# Designing a minibinder against a conserved protein

How does a small protein grip a surface that mixes positive and negative charges with nonpolar patches? This site, on a target known here as Conserved protein, consists of helices rich in lysine and glutamate and a short loop. Burying charges costs them their water, so a binder generally has to supply partners in return. Every structure and outcome below comes from computation, not experiment.

Target: MNTVEKLLALDAGRLEMPNKEVTLKLGKLGGAKVTFLCKAVSPEKMAKIQDNLIEISKKGNIQGTNMGKNKVLTVMEGCSDTFRNKDLLEHFNAPTPKELINKLLLAGEIDELYNTINELNGYEQDEEEEEEIKNL

Starting binder: SRIVEDFREAIKDIKDPTEIFWALDEKVDDMDRDEVREALNIMLDKNPEVAKVIRKYADIHRKYPNEPGRSPDFIAAIELGVEIVDEREGQ

In silico complex, binder last:
């Protein structure tokens, strides 16, 4: 069966974004266990987030890497149900989702959510861990 | 400016004044002051209620001026936003 034939046999109603729950022990909150729902981010939104990584400053100087900002924006999109919740923003006195993420999470906790969202986006997402065991 | 046009497109269908400002906050670290000024005028033209959001955030910063991790670019945008709102209101 060729690719087109296989895709025609699949139900279009099965299209949905992958998601996964992640439980973190939040270092800023005394190790409290909090579960985050992570969702894959659309290719269009990921492209917009990544456009800033290679942008050269208007003065012709490289303003440094945007990787840290890219991670926060990715977490904001992939965990938007949490970080765009207005009651939560008010509770933590964070005016914006970006500030809430930076206020609530340690860098390593942001990394863990980011890595999960990228896995859901299909980066490093191999079907089986057997490919991780391959040597050479 | 491309980033200002991206901002304009990003808020095209957003009606909530808080979410309009959040769209600026997502881009503000990559904007110079002239671009931030232009974006602030775009959002205020689109929804005048954004002025209340700007003043609310200015009050939050005044109440908690030493909040760890608050973005300098966010603070600069809020301060510029208050200036613009004051000018528009004749203050």
């Amino acid at each position: 069966m060729n690719t087109v034939e296989k895709l025609l046999a699949l139900d279009a109603g099965r299209l949905e974004m992958p998601n996964k729950e992640v439980t973190l022990k939040l270092g800023k909150l005394g190790g409290a266990k909090v579960t985050f729902l992570c969702k894959a981010v659309s290719p269009e939104k990921m492209a917009k987030i990544q456009d800033n990584l290679i942008e050269i400053s208007k003065k012709g100087n490289i303003q440094g890497t945007n990787m840290g900002k890219n991670k926060v924006l990715t977490v904001m999109e992939g965990c938007s149900d949490t970080f765009r919740n207005k009651d939560l923003l008010e509770h933590f006195n964070a005016p914006t989702p970006k500030e809430l993420i930076n206020k609530l999470l340690l860098a390593g906790e942001i990394d863990e959510l980011y890595n999960t969202i990228n896995e859901l986006n299909g980066y490093e997402q191999d079907e089986e861990e057997e490919e991780e065991i391959k040597n050479l | 400016s491309r980033i200002v046009e991206d901002f304009r497109e990003a808020i095209k269908d957003i009606k909530d004044p808080t979410e309009i400002f959040w769209a600026l906050d997502e881009k503000v670290d990559d904007m110079d002051r002239d671009e931030v000024r232009e974006a602030l005028n775009i959002m205020l033209d689109k929804n005048p209620e954004v002025a209340k959001v700007i003043r609310k955030y200015a009050d939050i910063h005044r109440k908690y001026p030493n909040e760890p991790g608050r973005s300098p670019d966010f603070i600069a945008a809020i301060e510029l936003g208050v200036e613009i709102v004051d000018e528009r209101e004749g203050q």

Each mutant is built from, and compared with, the best design so far. All swaps are in the binder.

## The second helix and surrounding contacts

Problem: What follows from swapping glutamate 26 to arginine? Glu26 rests on the target's Met76 and forms a salt bridge with Arg84, but lies near the like-charged Glu77.

Solution: Computed binding goes down sharply, and no reliable pose emerges. Pairing with Arg84 probably matters more than escaping Glu77.

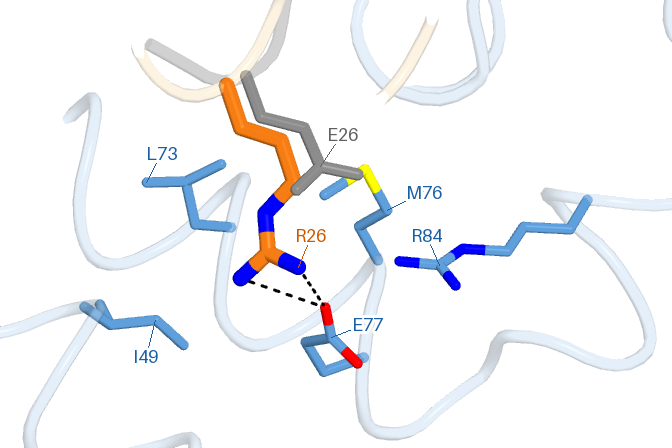
Glutamate 26 to arginine, with the old side chain gray, the new one orange and the target's Met76, Glu77 and Arg84 blue. The close-ups each come from a single predicted structure, whose polar contacts are dashed; the text goes by what most predictions agree on, which may be fewer bonds.

Problem: How does a mutant fare with glutamate 19 to tyrosine, aspartate 29 to tyrosine, tyrosine 64 to glycine and arginine 70 to asparagine? Glu19 and Tyr64 graze the target's Lys86 and Asn93, respectively; Asp29 pairs with Lys98, and Arg70 with Glu99.

Solution: Predicted affinity falls steeply, leaving the pose uncertain. Lost salt bridges may be responsible, but no swap can be singled out.

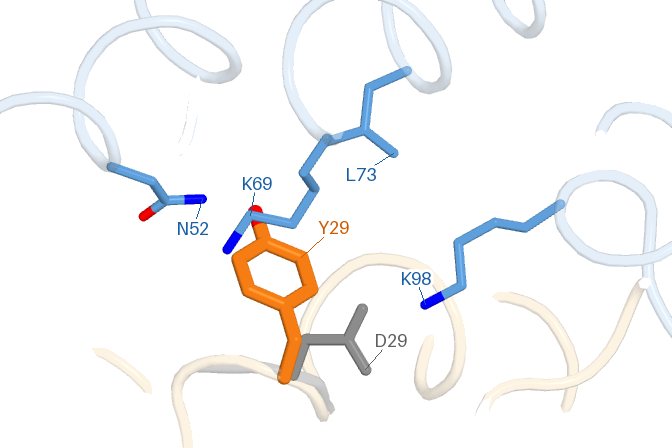
Aspartate 29 to tyrosine, overlaid on the earlier pose near the target's Lys69 and Lys98.

Problem: What about proline 48 to lysine, tyrosine 57 to lysine, arginine 70 to isoleucine and alanine 76 to arginine? Tyr57 lies against the target's Pro95 and hydrogen-bonds to its backbone, Arg70 pairs with Glu99, and the others make no lasting contact.

Solution: The set is predicted to be very damaging. No convincing complex forms, perhaps because the Pro95 and Glu99 contacts are disturbed together.

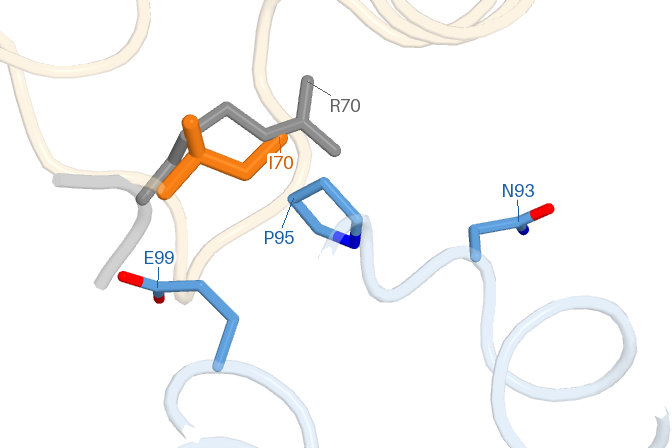
Arginine 70 to isoleucine near the target's Asn93, Pro95 and Glu99.

Problem: What happens on swapping aspartate 25 to glutamate? Asp25 sits against the target's Thr96, hydrogen-bonds to it, and holds Lys98 through a salt bridge and a backbone hydrogen bond.

Solution: Computed binding goes down, and the placement becomes doubtful. The charge is unchanged, so the extra carbon probably misaligns these bonds.

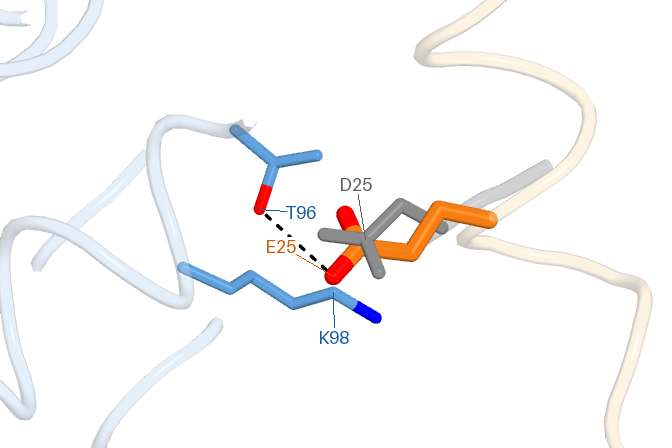
Aspartate 25 to glutamate beside the target's Thr96 and Lys98.

Problem: What comes of serine 1 to glycine, aspartate 16 to arginine, aspartate 32 to proline and phenylalanine 74 to tyrosine? Ser1 and Asp32 brush the target's Lys58, Asp16 pairs with Lys86, and Phe74 rests on Pro95 and Thr96.

Solution: The mutant is predicted to destabilize the complex severely and lacks a dependable pose. Repulsion from Lys86 or a crowded hydroxyl at 74 could contribute.

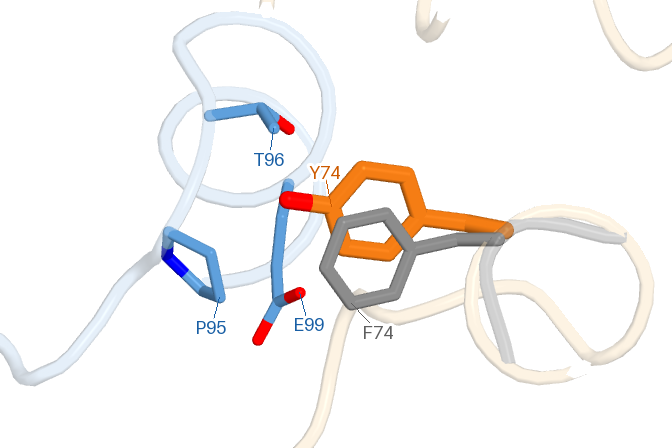
Phenylalanine 74 to tyrosine, overlaid on the earlier pose near the target's Pro95 and Thr96.

Problem: What does glutamate 67 to arginine do? Glu67, in a binder loop, forms a salt bridge with the target's Lys103.

Solution: Predicted affinity falls a long way, with no clear docking. The likely cause is that Lys103 loses its negative partner and faces a positive one.

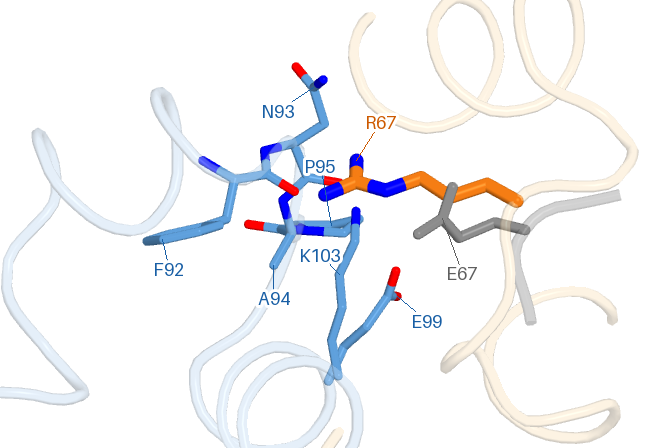
Glutamate 67 to arginine, overlaid on the earlier pose near the target's Glu99 and Lys103.

Problem: How does aspartate 25 to tryptophan fare? Asp25 links the target's Thr96 and Lys98.

Solution: This swap is predicted to be highly damaging, and the pose is unresolved. Like the glutamate result, it suggests a spot fitted to a short acid; tryptophan is bulky and uncharged.

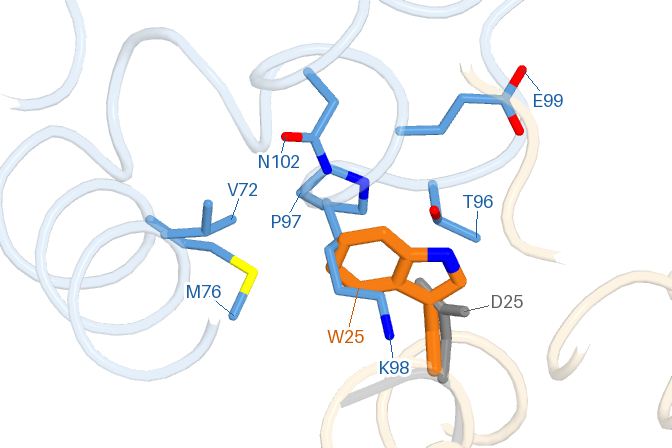
Aspartate 25 to tryptophan, overlaid on the earlier pose near the target's Thr96, Pro97 and Lys98.

## Around the target's Pro95, Lys98 and Glu99

Problem: What follows from histidine 61 to tyrosine? His61, on the binder's fourth helix, has no lasting target contact.

Solution: The swap is predicted to be advantageous and is carried forward. Tyr61 lies against the target's Pro95 and Glu99 and hydrogen-bonds to the latter. Its longer reach probably offers the proline an aromatic face and the acid a hydroxyl. Meanwhile, binder Asp25 settles against Lys98 and binder Phe74 leaves Pro95.

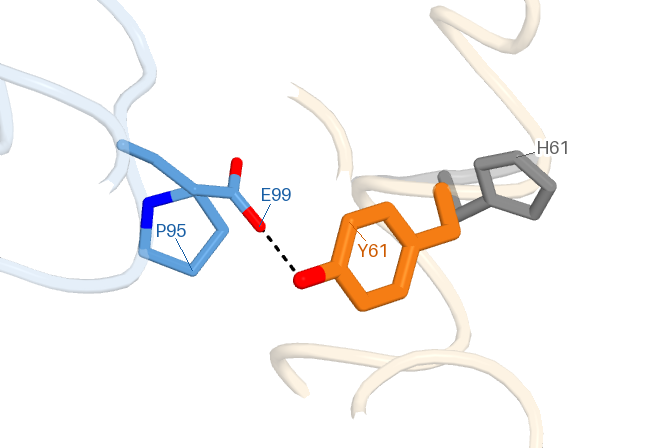
Histidine 61 to tyrosine beside the target's Pro95 and Glu99.

Problem: What about arginine 70 to leucine on its own? Arg70 forms a salt bridge with the target's Glu99.

Solution: Computed binding goes down drastically, and no trustworthy pose remains. Leucine cannot balance Glu99's charge, a likely weakness of asparagine and isoleucine here too.

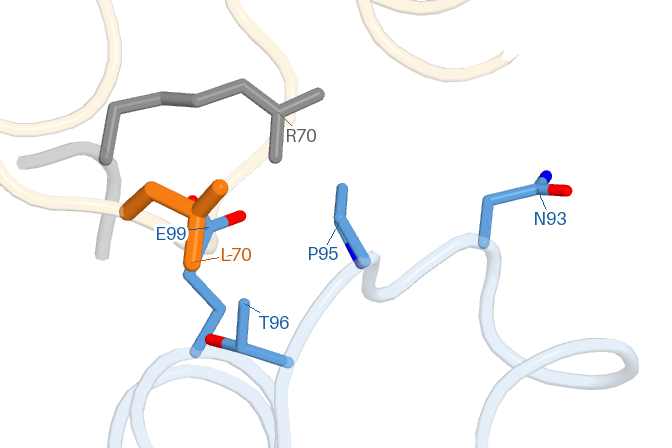
Arginine 70 to leucine, overlaid on the earlier pose near the target's Pro95 and Glu99.

Problem: What comes of isoleucine 3 to arginine, aspartate 29 to tryptophan, tyrosine 57 to methionine and arginine 70 to serine? Ile3 makes no lasting contact, while Asp29, Tyr57 and Arg70 engage the target's Lys98, Pro95 and Glu99, respectively.

Solution: Predicted affinity falls heavily, without a credible pose. Losing Arg70 might suffice, though the other swaps may add to the harm.

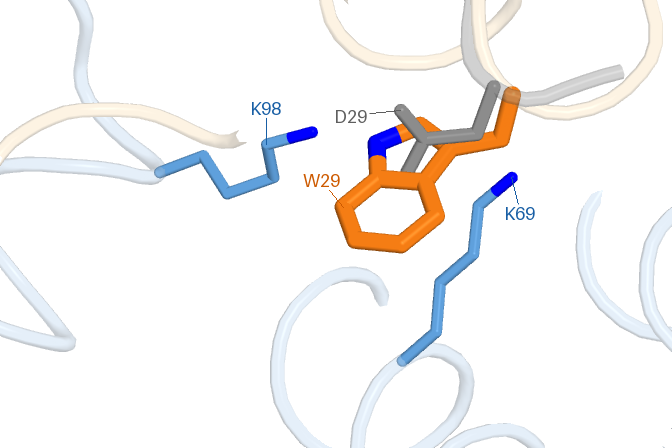
Aspartate 29 to tryptophan, overlaid on the earlier pose near the target's Lys69 and Lys98.

Problem: What does glycine 69 to arginine do? Gly69, in a binder loop, only skims the target's Glu99 and Asn102.

Solution: It is predicted to destabilize the complex greatly, leaving the placement unsettled. A long side chain may not fit, or the loop may need glycine's flexibility.

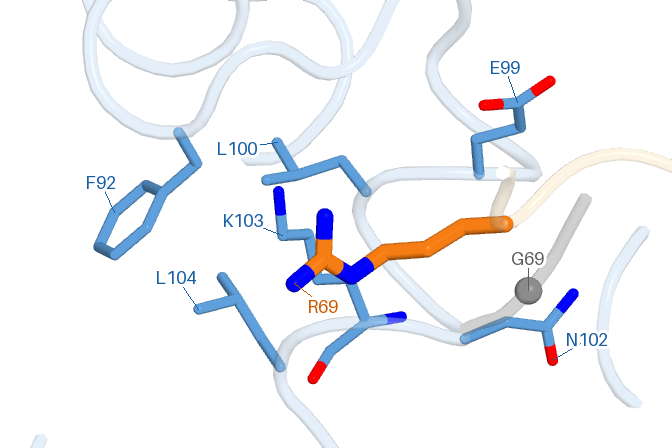
Glycine 69 to arginine, overlaid on the earlier pose near the target's Glu99, Asn102 and Lys103.

## The charged contacts and outlying positions

Problem: What happens with glutamate 89 to alanine? Glu89, in the binder's fifth helix, has no regular target contact.

Solution: Computed binding goes up, and Ala89 is kept. It makes no lasting contact either, although binder Ile60 now rests on the target's Asn93. The contacts offer no direct explanation.

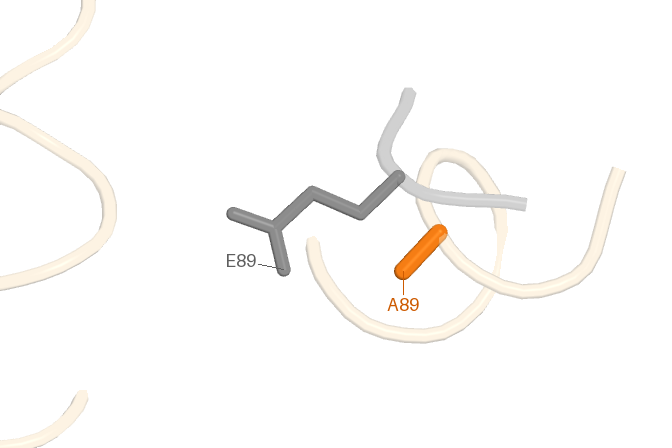
Glutamate 89 to alanine, with no target residue near enough to draw.

Problem: How does glutamate 26 to proline fare? Glu26 now leans on the target's Leu73 and Met76 near Glu77, pairs with Arg84 and makes a backbone hydrogen bond to Lys69.

Solution: The swap is predicted to be severely damaging, and no firm pose results. Like arginine, proline forfeits the Arg84 salt bridge, and it may also kink the helix.

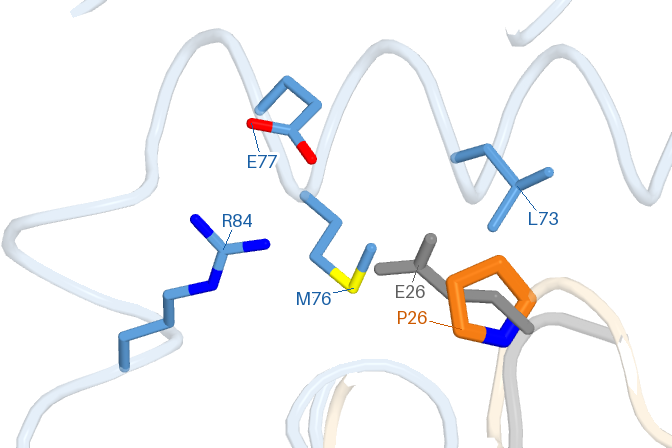
Glutamate 26 to proline near the target's Leu73, Met76 and Arg84.

Problem: What follows from lysine 56 to glycine? Lys56 forms a salt bridge with the target's Glu90.

Solution: Predicted affinity falls. Gly56 has no lasting contact and binder Ile60 leaves the target's Asn93, though binder Glu35 gains a salt bridge with Lys58. The lost Glu90 pairing and a looser helix are both plausible causes.

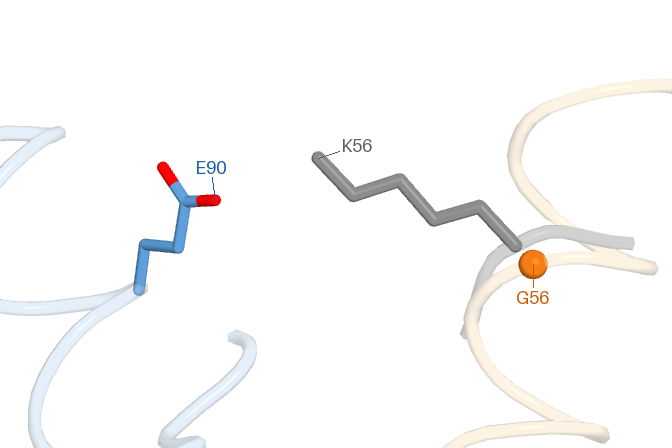
Lysine 56 to glycine beside the target's Glu90.

Problem: What about glutamate 67 to leucine? Glu67 still pairs with the target's Lys103.

Solution: Computed binding goes down markedly, with the pose in doubt. Since leucine is neutral, merely losing the acid appears enough to do harm.

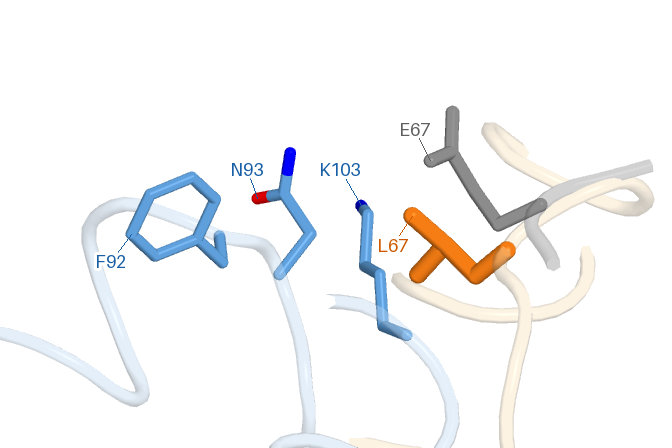
Glutamate 67 to leucine, overlaid on the earlier pose near the target's Phe92 and Lys103.

Problem: What comes of methionine 43 to isoleucine, alanine 51 to proline, glutamate 67 to aspartate and aspartate 73 to alanine? Only Glu67 contacts the target consistently, at Lys103.

Solution: Together they are predicted to stabilize the complex, and all are kept. Asp67 retains the salt bridge and also nestles against Lys103, while the other three stay out of contact. Binder Tyr57 loses its hydrogen bond to the target's Pro95. The shorter acid may fit better, but its share cannot be isolated.

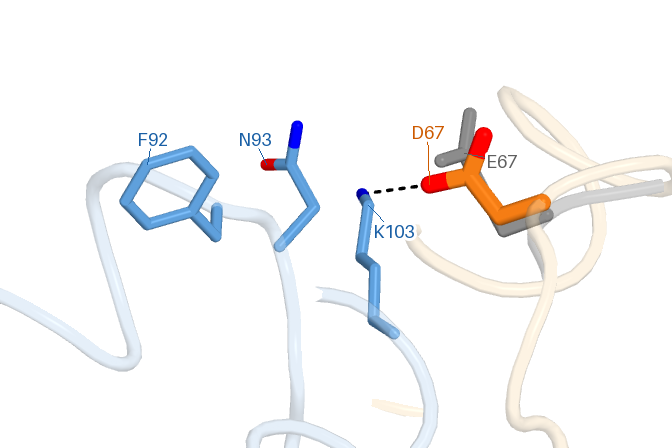
Glutamate 67 to aspartate near the target's Phe92, Asn93 and Lys103.

Problem: What does arginine 33 to glutamate do? Arg33, in the binder's third helix, makes no lasting target contact.

Solution: The swap is predicted to be tolerated, changing little, and is not kept. Glu33 also stays clear of the target, which probably explains the indifference to charge.

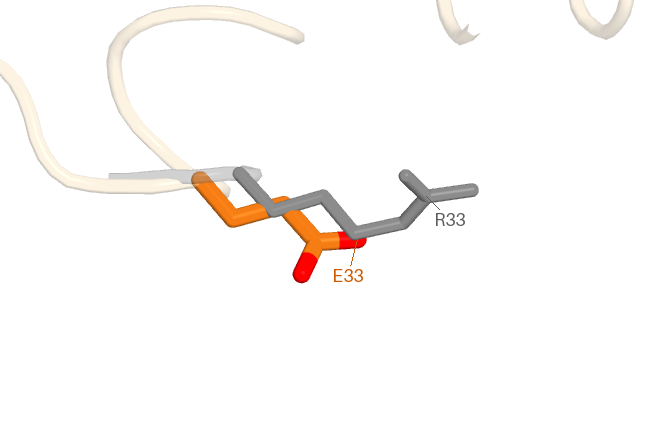
Arginine 33 to glutamate, with no target residue near enough to draw.

## What this target wants

The best design overall carries Ile43, Pro51, Tyr61, Asp67, Ala73 and Ala89. Its modelled interface is confident, and its predicted binding is far better than the starting binder's.

Final binder: SRIVEDFREAIKDIKDPTEIFWALDEKVDDMDRDEVREALNIILDKNPEVPKVIRKYADIYRKYPNDPGRSPAFIAAIELGVEIVDERAGQ

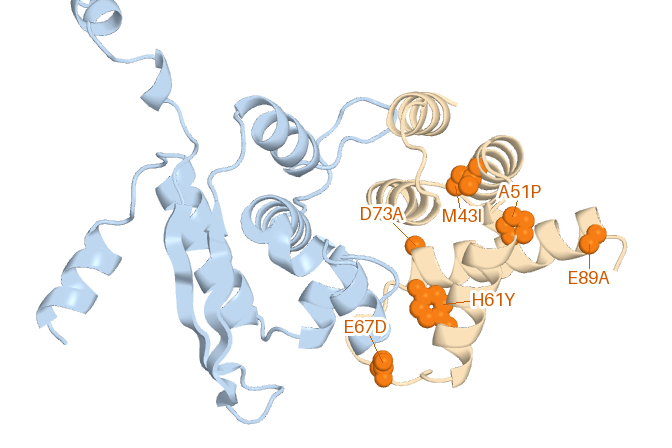
The final complex, with the target pale blue, the binder pale orange and changed side chains as orange spheres.

The predictions favor matched charges around an aromatic center. The binder needs aspartate at 25 for the target's Thr96 and Lys98, glutamate at 26 for Arg84, and an acid at 67 for Lys103. Binder Arg70 and Lys56 suit the target's Glu99 and Glu90. Binder acids at 16, 19, 29 and 30 also pair with target lysines, though none is tested alone.

In the center, tyrosine at binder position 61 is favored for meeting the target's Pro95 and Glu99. Binder Tyr57 and Phe74 cover the target's Pro95 and Thr96, respectively. Binder Trp22, never swapped, spans the target's Arg84, Lys86, Leu89, Thr96 and Pro97.

The predictions argue against neutralizing or reversing the binder's paired charges, lengthening Asp25, putting a large side chain at 69, or placing proline at 26 or glycine at 56.